The starting design is a nanobody of 125 residues set against a DUF1902 domain-containing protein from Hyphomicrobiales. Structures and binding effects alike are computed here, and none is measured. Residues are numbered sequentially along each chain, without an antibody numbering scheme.

The target: MSEKLRVICYQDHGVWLAQALEHDICVQADSLDDLYGRLEVAVRLESESGGLDNIAPAPAHFQRMWDKKAGSYTPMSANSDHYEMALAA

The starting nanobody: EVQLVESGGGLVQPGGSLRLSCAASGVTFSNNDMGWFRQAPGKGREFVATHLTINGGGRTNYADSVKGRFTISRDNAGNSVYLQMNSLRAEDTAVYYCLFAELSSTGRPYIGFYWGQGTQVTVSS

In silico complex, binder last:
């Protein structure tokens, strides 16, 4: 059981994506600063609507992206108690 | 482009009722997640209610502080969500924001989050 959600952030065709590892929740944003806020909303929607326990882990290649991460990332507005965020290489 | 139009806010006495409406337009995908959040002066934005679509099985959920008094519902013919607020209390006073969370056609990722401009609800004797 994870104490925090691990979240890998990456760009695809000029758009930012944030993918949680322990539960397959993913959000998209035009900027990295917006990404955290969108992720928080998505996780709140899912957890408030039945909890996260029944949401399967992310596809395995995201774990490999995590292992190769460029480094940790903490948005100014983030509550780091809930998430460990990293930038993909 | 998705646009949200909120209505139904106002001034009401404790114990009274209001019905908030939020209509989404410009939607290019099927069922999407919707919800209501509120913000009282000097406070952060607080969860009120959600209505999840196919990925959430049509499930609804409520903050403990409003459970039994508020009901979220959705118009099947359109992308509209409602919040029926009964037995209103002074602590329900806030700006209420509608949220529309757009999912990709495959059900992931969330590709858009849209907020209304907010509608004021004031509960005052």
């Amino acid at each position: 059981m994870s104490e925090k959600l691990r979240v890998i952030c990456y760009q695809d065709h000029g758009v930012w994506l944030a993918q949680a590892l322990e539960h397959d929740i993913c959000v998209q944003a035009d900027s990295l600063d917006d990404l955290y806020g969108r992720l928080e909303v998505a996780v709140r929607l899912e957890s408030e609507s039945g909890g996260l326990d029944n949401i399967a882990p992310a596809p395995a290649h995201f774990q490999r992206m995590w292992d190769k991460k460029a480094g940790s990332y903490t948005p100014m507005s983030a509550n780091s108690d809930h998430y460990e965020m990293a930038l993909a290489a | 482009e998705v646009q949200l139009v909120e209505s139904g806010g106002g001034l009401v006495q404790p114990g009274g009722s209001l019905r908030l409406s939020c209509a989404a337009s410009g939607v290019t995908f099927s069922n999407n997640d919707m919800g209501w959040f509120r913000q009282a002066p000097g406070k952060g934005r607080e969860f009120v209610a959600t209505h999840l679509t196919i990925n959430g099985g049509g499930r609804t959920n409520y903050a403990d502080s409003v459970k039994g008094r508020f009901t979220i519902s959705r118009d099947n013919a359109g992308n509209s969500v409602y919040l029926q607020m009964n037995s209103l209390r002074a602590e329900d006073t806030a700006v209420y924001y509608c949220l529309f969370a757009e999912l990709s056609s495959t059900g992931r990722p969330y590709i858009g989050f849209y907020w209304g401009q907010g509608t004021q609800v004031t509960v005052s004797s």

The binder's CDR3 runs along a target strand, where its Tyr110 makes backbone hydrogen bonds with the target's Cys26 and Gln28. Beside the strand lies a target helix, whose Val41, Ala42 and Leu45 meet the binder's Leu99, Tyr110 and Phe113. CDR2 and framework residues gather around the far end of that helix, near the target's Glu48 and Ser49. Each variant makes one substitution in the binder and is compared with the template, the best design so far.

What happens with Tyr110→Met in CDR3? It is predicted to weaken binding greatly. Besides its backbone bonds, the tyrosine rests against the target's Val27 and Ala42 and hydrogen-bonds to Glu46. With methionine, no reliable binding position emerges, so there are no new contacts to compare. A flexible chain may be a poor replacement for the ring.

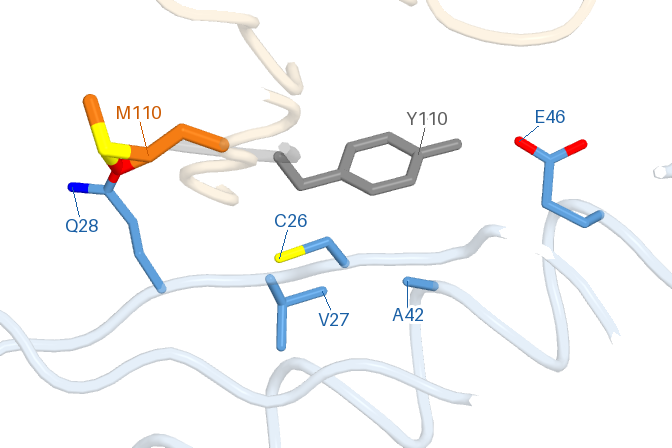
Tyr110→Met near the target's Cys26, Val27, Gln28, Ala42 and Glu46, with the old side chain gray, the new one orange and target residues blue. Dashes in these pictures mark polar contacts in a single prediction; some don't hold up in repeat predictions, and the text doesn't count them.

How does Asp33→Trp in CDR1 fare? This substitution is predicted to strengthen binding. The aspartate sits close to the target's Glu46, one negative charge beside another, whereas tryptophan lies against the target's Leu45 and Ser49. Relief of repulsion and added nonpolar contact probably both help. Elsewhere, the binder's Tyr110 settles against Glu46, while its Thr50 loses a hydrogen bond to Ser49 and its Pro109 leaves the target's Leu17. Trp33 joins the template.

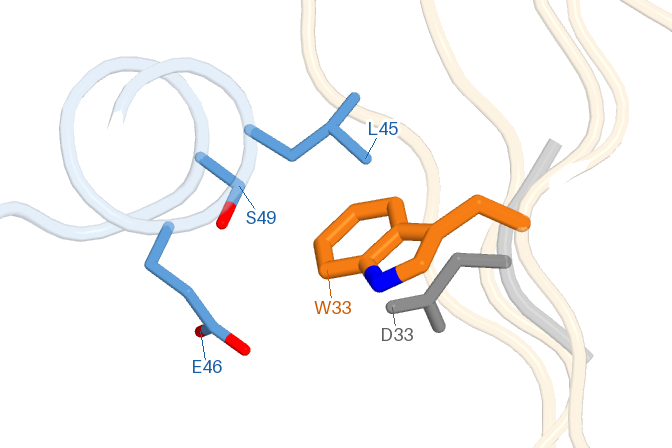
Asp33→Trp beside the target's Leu45, Glu46 and Ser49.

What does removing a hydroxyl through Tyr110→Phe do? Predicted binding stays about the same. Phenylalanine keeps the backbone bonds and the contacts with the target's Val27 and Ala42, but loses touch with Glu46. The hydrogen bond to Glu46 therefore seems dispensable, and the template keeps tyrosine.

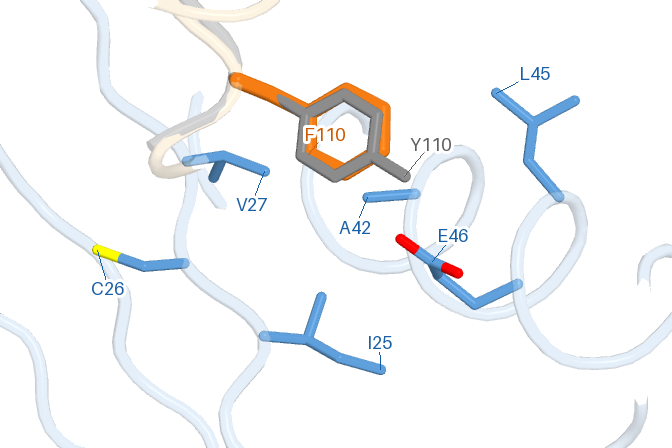
Tyr110→Phe among the target's Cys26, Val27, Ala42 and Glu46.

One position earlier, what comes of Pro109→Thr? Binding is predicted to strengthen, and Thr109 is carried forward. Both residues touch Cys26 and Val27 on the target strand, and the binder's Asn61 gains a hydrogen bond to the backbone of the target's Glu48. The local contacts do not explain the gain. Threonine favors an extended backbone, so it may suit a segment that pairs with a strand.

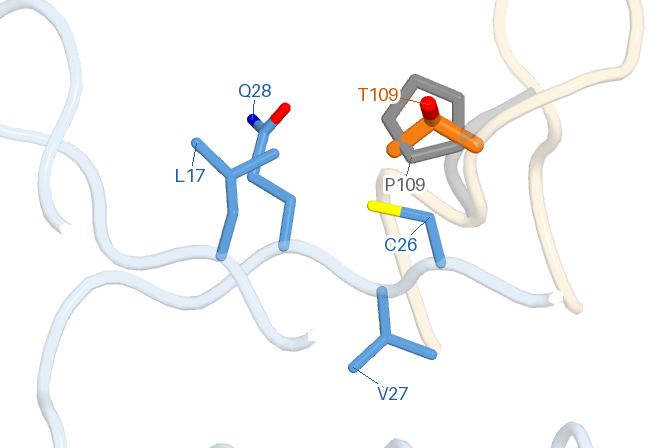
Pro109→Thr near the target's Leu17, Cys26, Val27 and Gln28.

And Arg108→Phe, also in CDR3? The aromatic replacement is predicted to weaken binding. Arginine forms a salt bridge with Asp24 in a target loop, while phenylalanine only grazes Asp24, Ile25 and Cys26. The ring appears to find little to bury itself against.

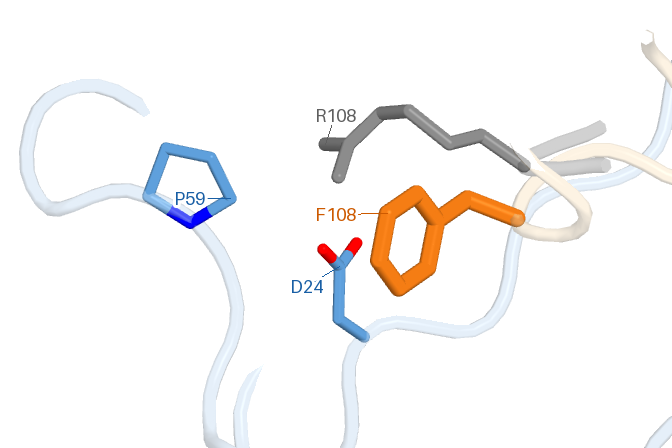
Arg108→Phe with the target's Asp24 and Pro59.

How does a flexible side chain do there, with Arg108→Met? It too is predicted to weaken binding. The bridge to the target's Asp24 disappears, leaving only a faint contact with Cys26. Nonpolar side chains seem poorly suited to this spot beside an acidic residue, and Arg108 stays.

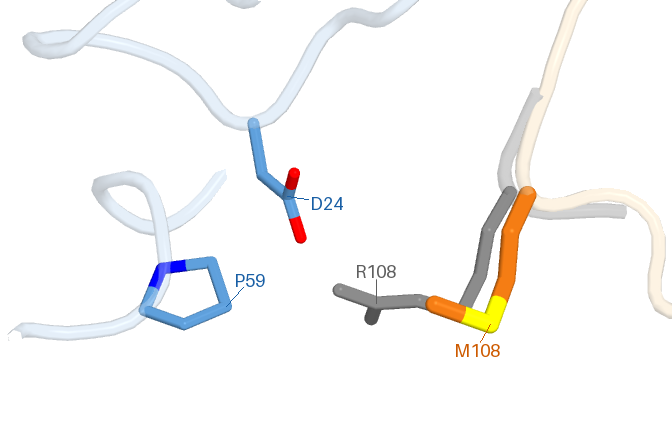
Arg108→Met with the target's Asp24 and Pro59.

What does Tyr110→Asn bring? The prediction is for much weaker binding. Asparagine preserves the backbone bonds and still touches the target's Val27, but no longer reaches Ala42 or Glu46. The binder's Asn61 also loses its bond to Glu48. Since phenylalanine manages without Glu46, the likelier cost is that a short, polar side chain leaves the space between strand and helix unfilled.

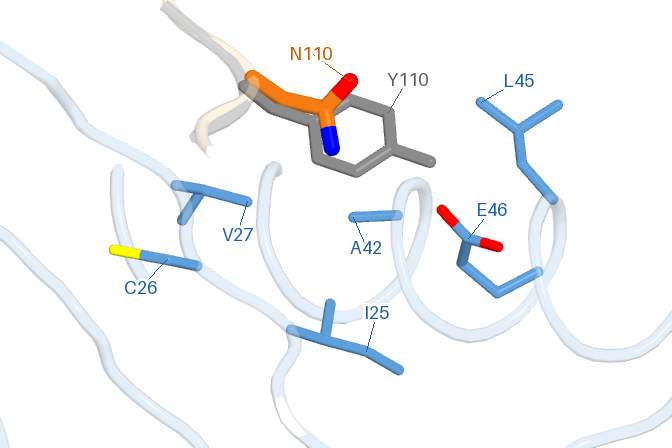
Tyr110→Asn among the target's Cys26, Val27, Ala42 and Glu46.

Over in CDR2, what is the effect of Gly56→Ala? It is predicted to weaken binding. Neither residue makes lasting contact with the target, so contacts cannot account for this. Glycine allows backbone angles that alanine resists, and the loop may depend on that freedom.

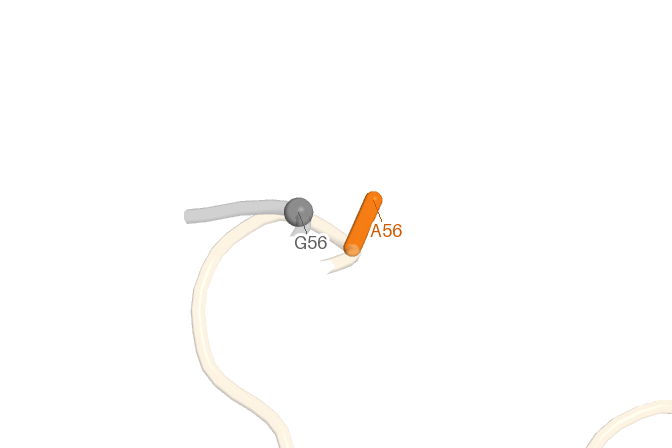
Gly56→Ala, with no target residue close enough to be drawn.

What follows from Tyr110→Asp? Binding is predicted to weaken sharply, and the binder cannot be placed on the target with confidence. A short acid replaces a ring that lies against the target's Val27 and Ala42. It would plausibly bring charge into a nonpolar space, with the target's negative Glu46 nearby.

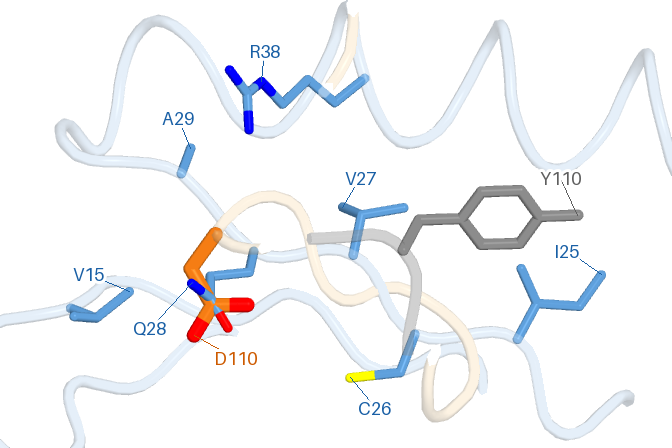
Tyr110→Asp laid onto the template's pose, near the target's Cys26, Val27, Gln28 and Arg38.

Further along CDR3, how does Phe113→Gln compare? Predicted binding is essentially unchanged. Phenylalanine touches the target's Val27, Arg38 and Val41, and glutamine keeps Arg38 and Val41. The binder's Arg59 and Asn61 pick up hydrogen bonds to the target's Ser49, as Asn61 lets go of Glu48. An aromatic ring appears unnecessary here, though the template retains it.

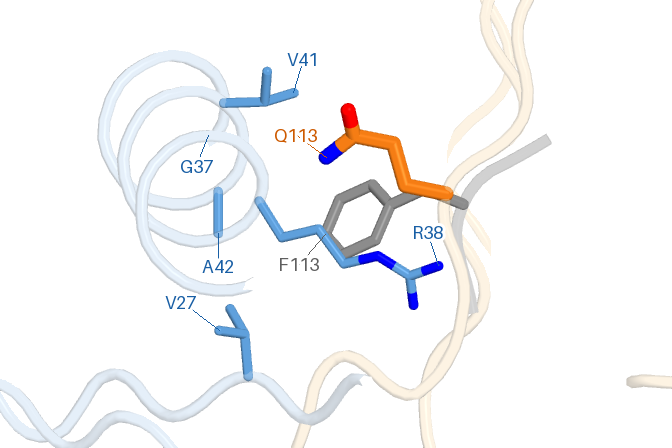
Phe113→Gln near the target's Val27, Arg38, Val41 and Ala42.

What about Phe113→Glu? This one is predicted to strengthen binding, and Glu113 enters the template. Like glutamine, glutamate gives up the target's Val27 and stays against Arg38 and Val41, but it also forms a salt bridge with Arg38. The two side chains are nearly the same shape, which points to charge as the source of the gain. Nearby, the binder's Thr109 now reaches the target's Gln28 and its Tyr110 reaches Arg38. Its Arg59 also bonds to the backbone of Ser49, while Asn61 loses Glu48.

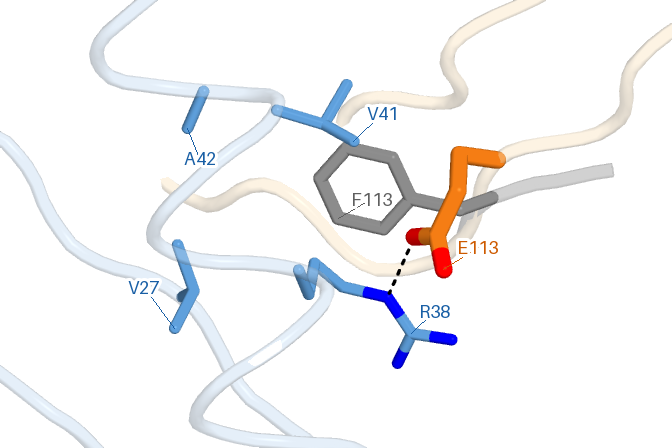
Phe113→Glu near the target's Val27, Arg38, Val41 and Ala42.

What does Ile111→Ala do in the same loop? A large weakening of binding is predicted. Both residues touch the target's Gln28 and make a backbone hydrogen bond to Arg38, and the only contact lost is the distant bond between the binder's Arg59 and the target's Ser49. That explains little. Isoleucine's branched bulk may cover Gln28 more fully or help hold CDR3 in shape.

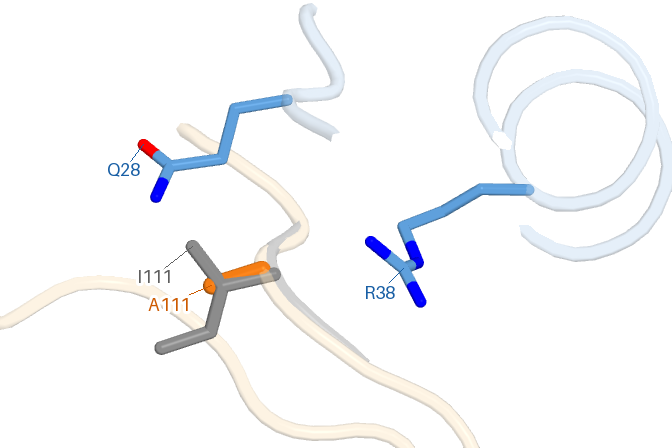
Ile111→Ala beside the target's Gln28 and Arg38.

Where does Arg108→Gln leave the design? Predicted binding holds about level. Glutamine loses the salt bridge with the target's Asp24 and merely brushes Cys26, much as methionine does. Losing the bridge therefore cannot by itself explain the results with methionine and phenylalanine. Polarity may matter more than charge here. The template keeps arginine.

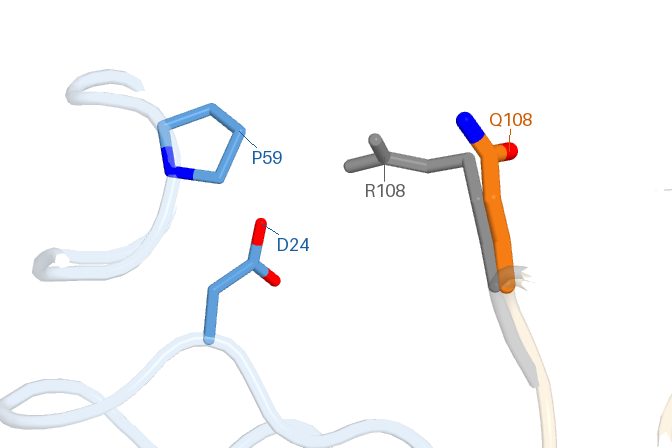
Arg108→Gln with the target's Asp24 and Pro59.

How does Thr50→Ile in CDR2 turn out? No clear change in binding is predicted. Threonine's hydrogen bond to the target's Ser49 gives way to close contact with Leu45 and Ser49. Meanwhile the binder's Asn61 regains its bond to Glu48, and its Arg59 loses the one to Ser49. The exchanges seem to cancel, and Thr50 remains.

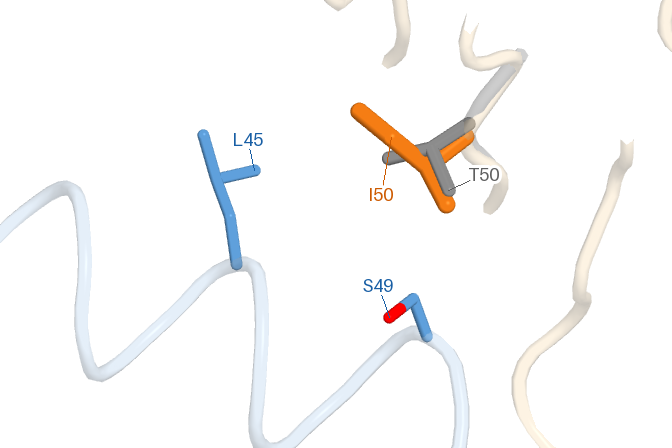
Thr50→Ile beside the target's Leu45 and Ser49.

With Glu113 in the template, what does Tyr110→Asp do? It is predicted to weaken binding severely. The binder adopts a different pose, in which aspartate makes a salt bridge and a backbone hydrogen bond with the target's Arg38. The pairing with Cys26 and Gln28 is gone, as are the contacts with Val27, Ala42 and Glu46. A new salt bridge apparently cannot repay the loss of that arrangement.

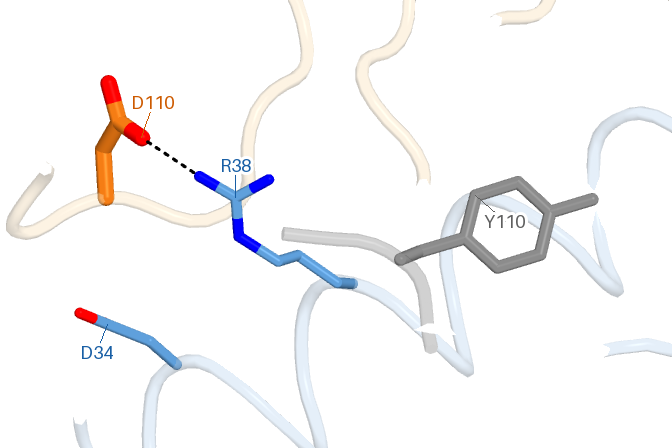
Tyr110→Asp with the template laid onto the new pose, near the target's Asp34 and Arg38.

What is the result of Thr109→Gln? Binding is predicted to become far weaker. Threonine lies along the target's Cys26, Val27 and Gln28, whereas glutamine touches only Cys26. Proline also reaches Val27, so a compact side chain seems to fit this strand better than a long, flexible one.

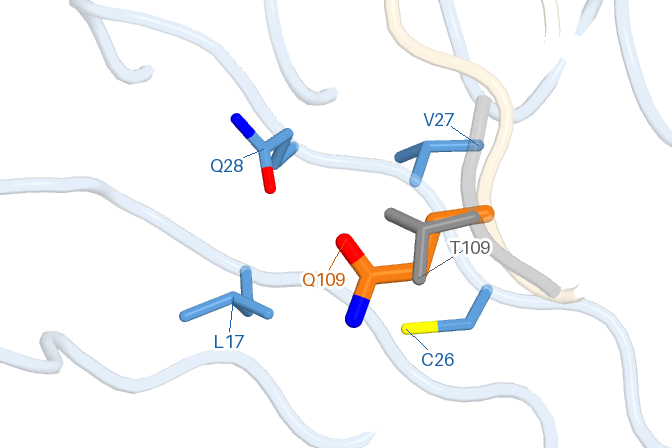
Thr109→Gln near the target's Leu17, Cys26, Val27 and Gln28.

At the base of CDR3, what comes of Leu99→Val? The substitution is predicted to weaken binding substantially. Leucine rests on Val41 and Leu45 of the target helix, while valine, one carbon shorter, hardly reaches Leu45 and misses Val41. The binder's Phe47 and Thr50 gain contact with the target's Ser49, and its Arg59 loses its bond there. Reach across the nonpolar patch seems to be what counts.

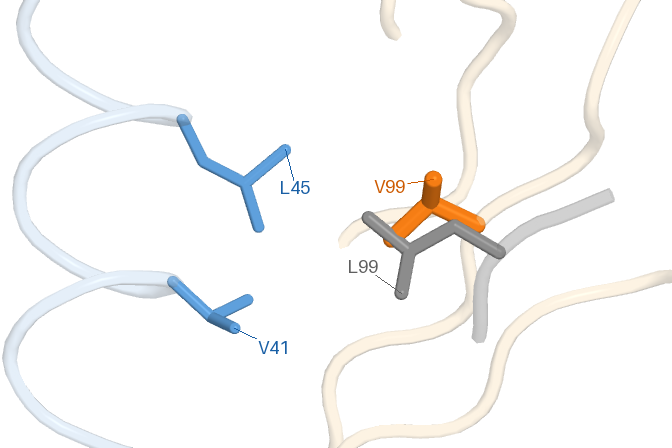
Leu99→Val facing the target's Val41 and Leu45.

How does Tyr110→Leu compare? Predicted binding is much the same, and tyrosine stays. Leucine keeps the backbone bonds and the contacts with the target's Val27, Arg38 and Ala42, and it trades Glu46 for Val41. The binder's Trp33 now touches Glu46. Nonpolar bulk can apparently serve without a ring, though the result with methionine on the starting design suggests that shape matters too.

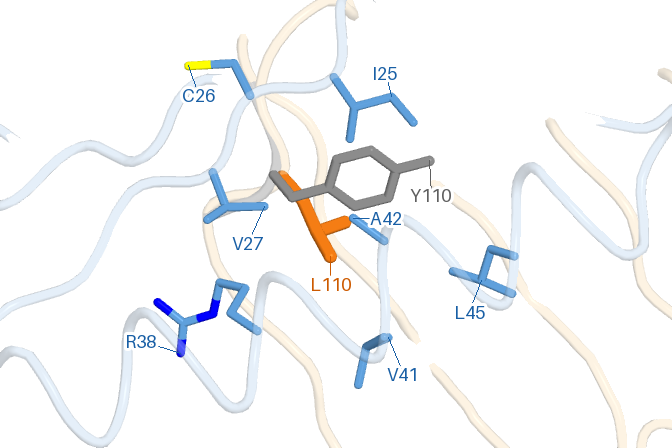
Tyr110→Leu among the target's Val27, Arg38, Val41 and Ala42.

And what of Tyr110→Glu? It is predicted to weaken binding greatly, with no dependable pose to inspect. Glutamate is longer than aspartate, but it would likewise put a negative charge where tyrosine meets the target's Val27, Ala42 and Glu46. The side chain that suits position 113 seems out of place in this more nonpolar setting.

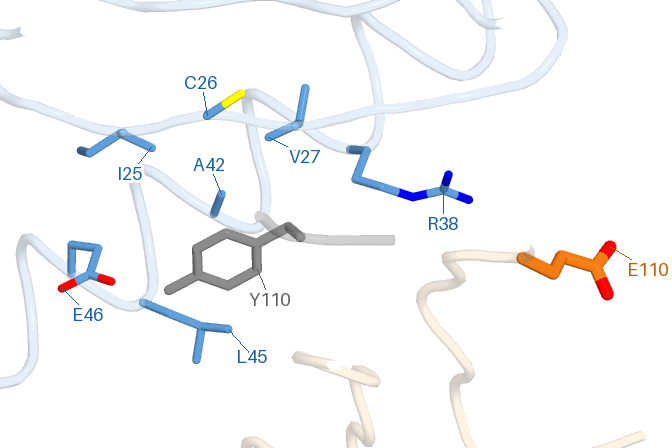
Tyr110→Glu laid onto the template's pose, near the target's Val27, Arg38, Ala42 and Glu46.

The best design carries Asp33→Trp, Pro109→Thr and Phe113→Glu. It is predicted to bind much more strongly than the starting nanobody, and its interface is modelled with confidence.

Its sequence: EVQLVESGGGLVQPGGSLRLSCAASGVTFSNNWMGWFRQAPGKGREFVATHLTINGGGRTNYADSVKGRFTISRDNAGNSVYLQMNSLRAEDTAVYYCLFAELSSTGRTYIGEYWGQGTQVTVSS

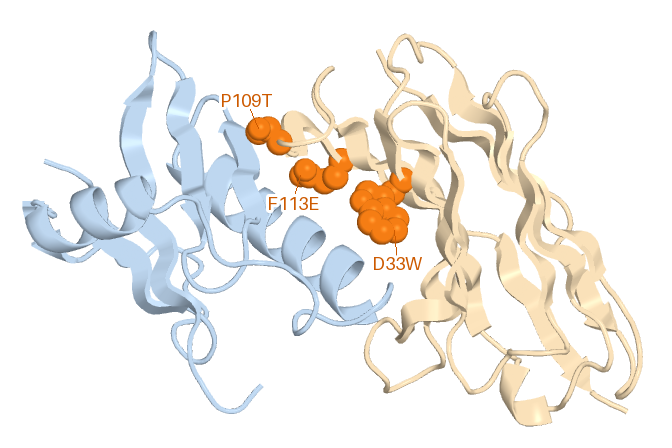
The final complex, with the target pale blue, the binder pale orange and the side chains that differ from the start as orange spheres.

For this target, the predictions favor a CDR3 that pairs with the strand at Cys26 and Gln28 and fills the space between that strand and the helix. Binder position 110 does this with tyrosine, phenylalanine or leucine, flanked by a compact threonine at 109 and a bulky isoleucine at 111. The helix's Val41 and Leu45 call for nonpolar reach, supplied by the binder's Leu99 and, over Leu45, its Trp33. Glutamate at binder position 113 complements the target's Arg38. Position 108 favors a polar side chain, arginine or glutamine, and position 50 accepts threonine or isoleucine.

The predictions argue against acids, asparagine or methionine at binder position 110, against an acid at 33 beside the target's Glu46, and against nonpolar side chains at 108. They also disfavor glutamine at 109, shorter side chains at 99 or 111, and alanine in place of Gly56, even though that glycine makes no steady contact with the target.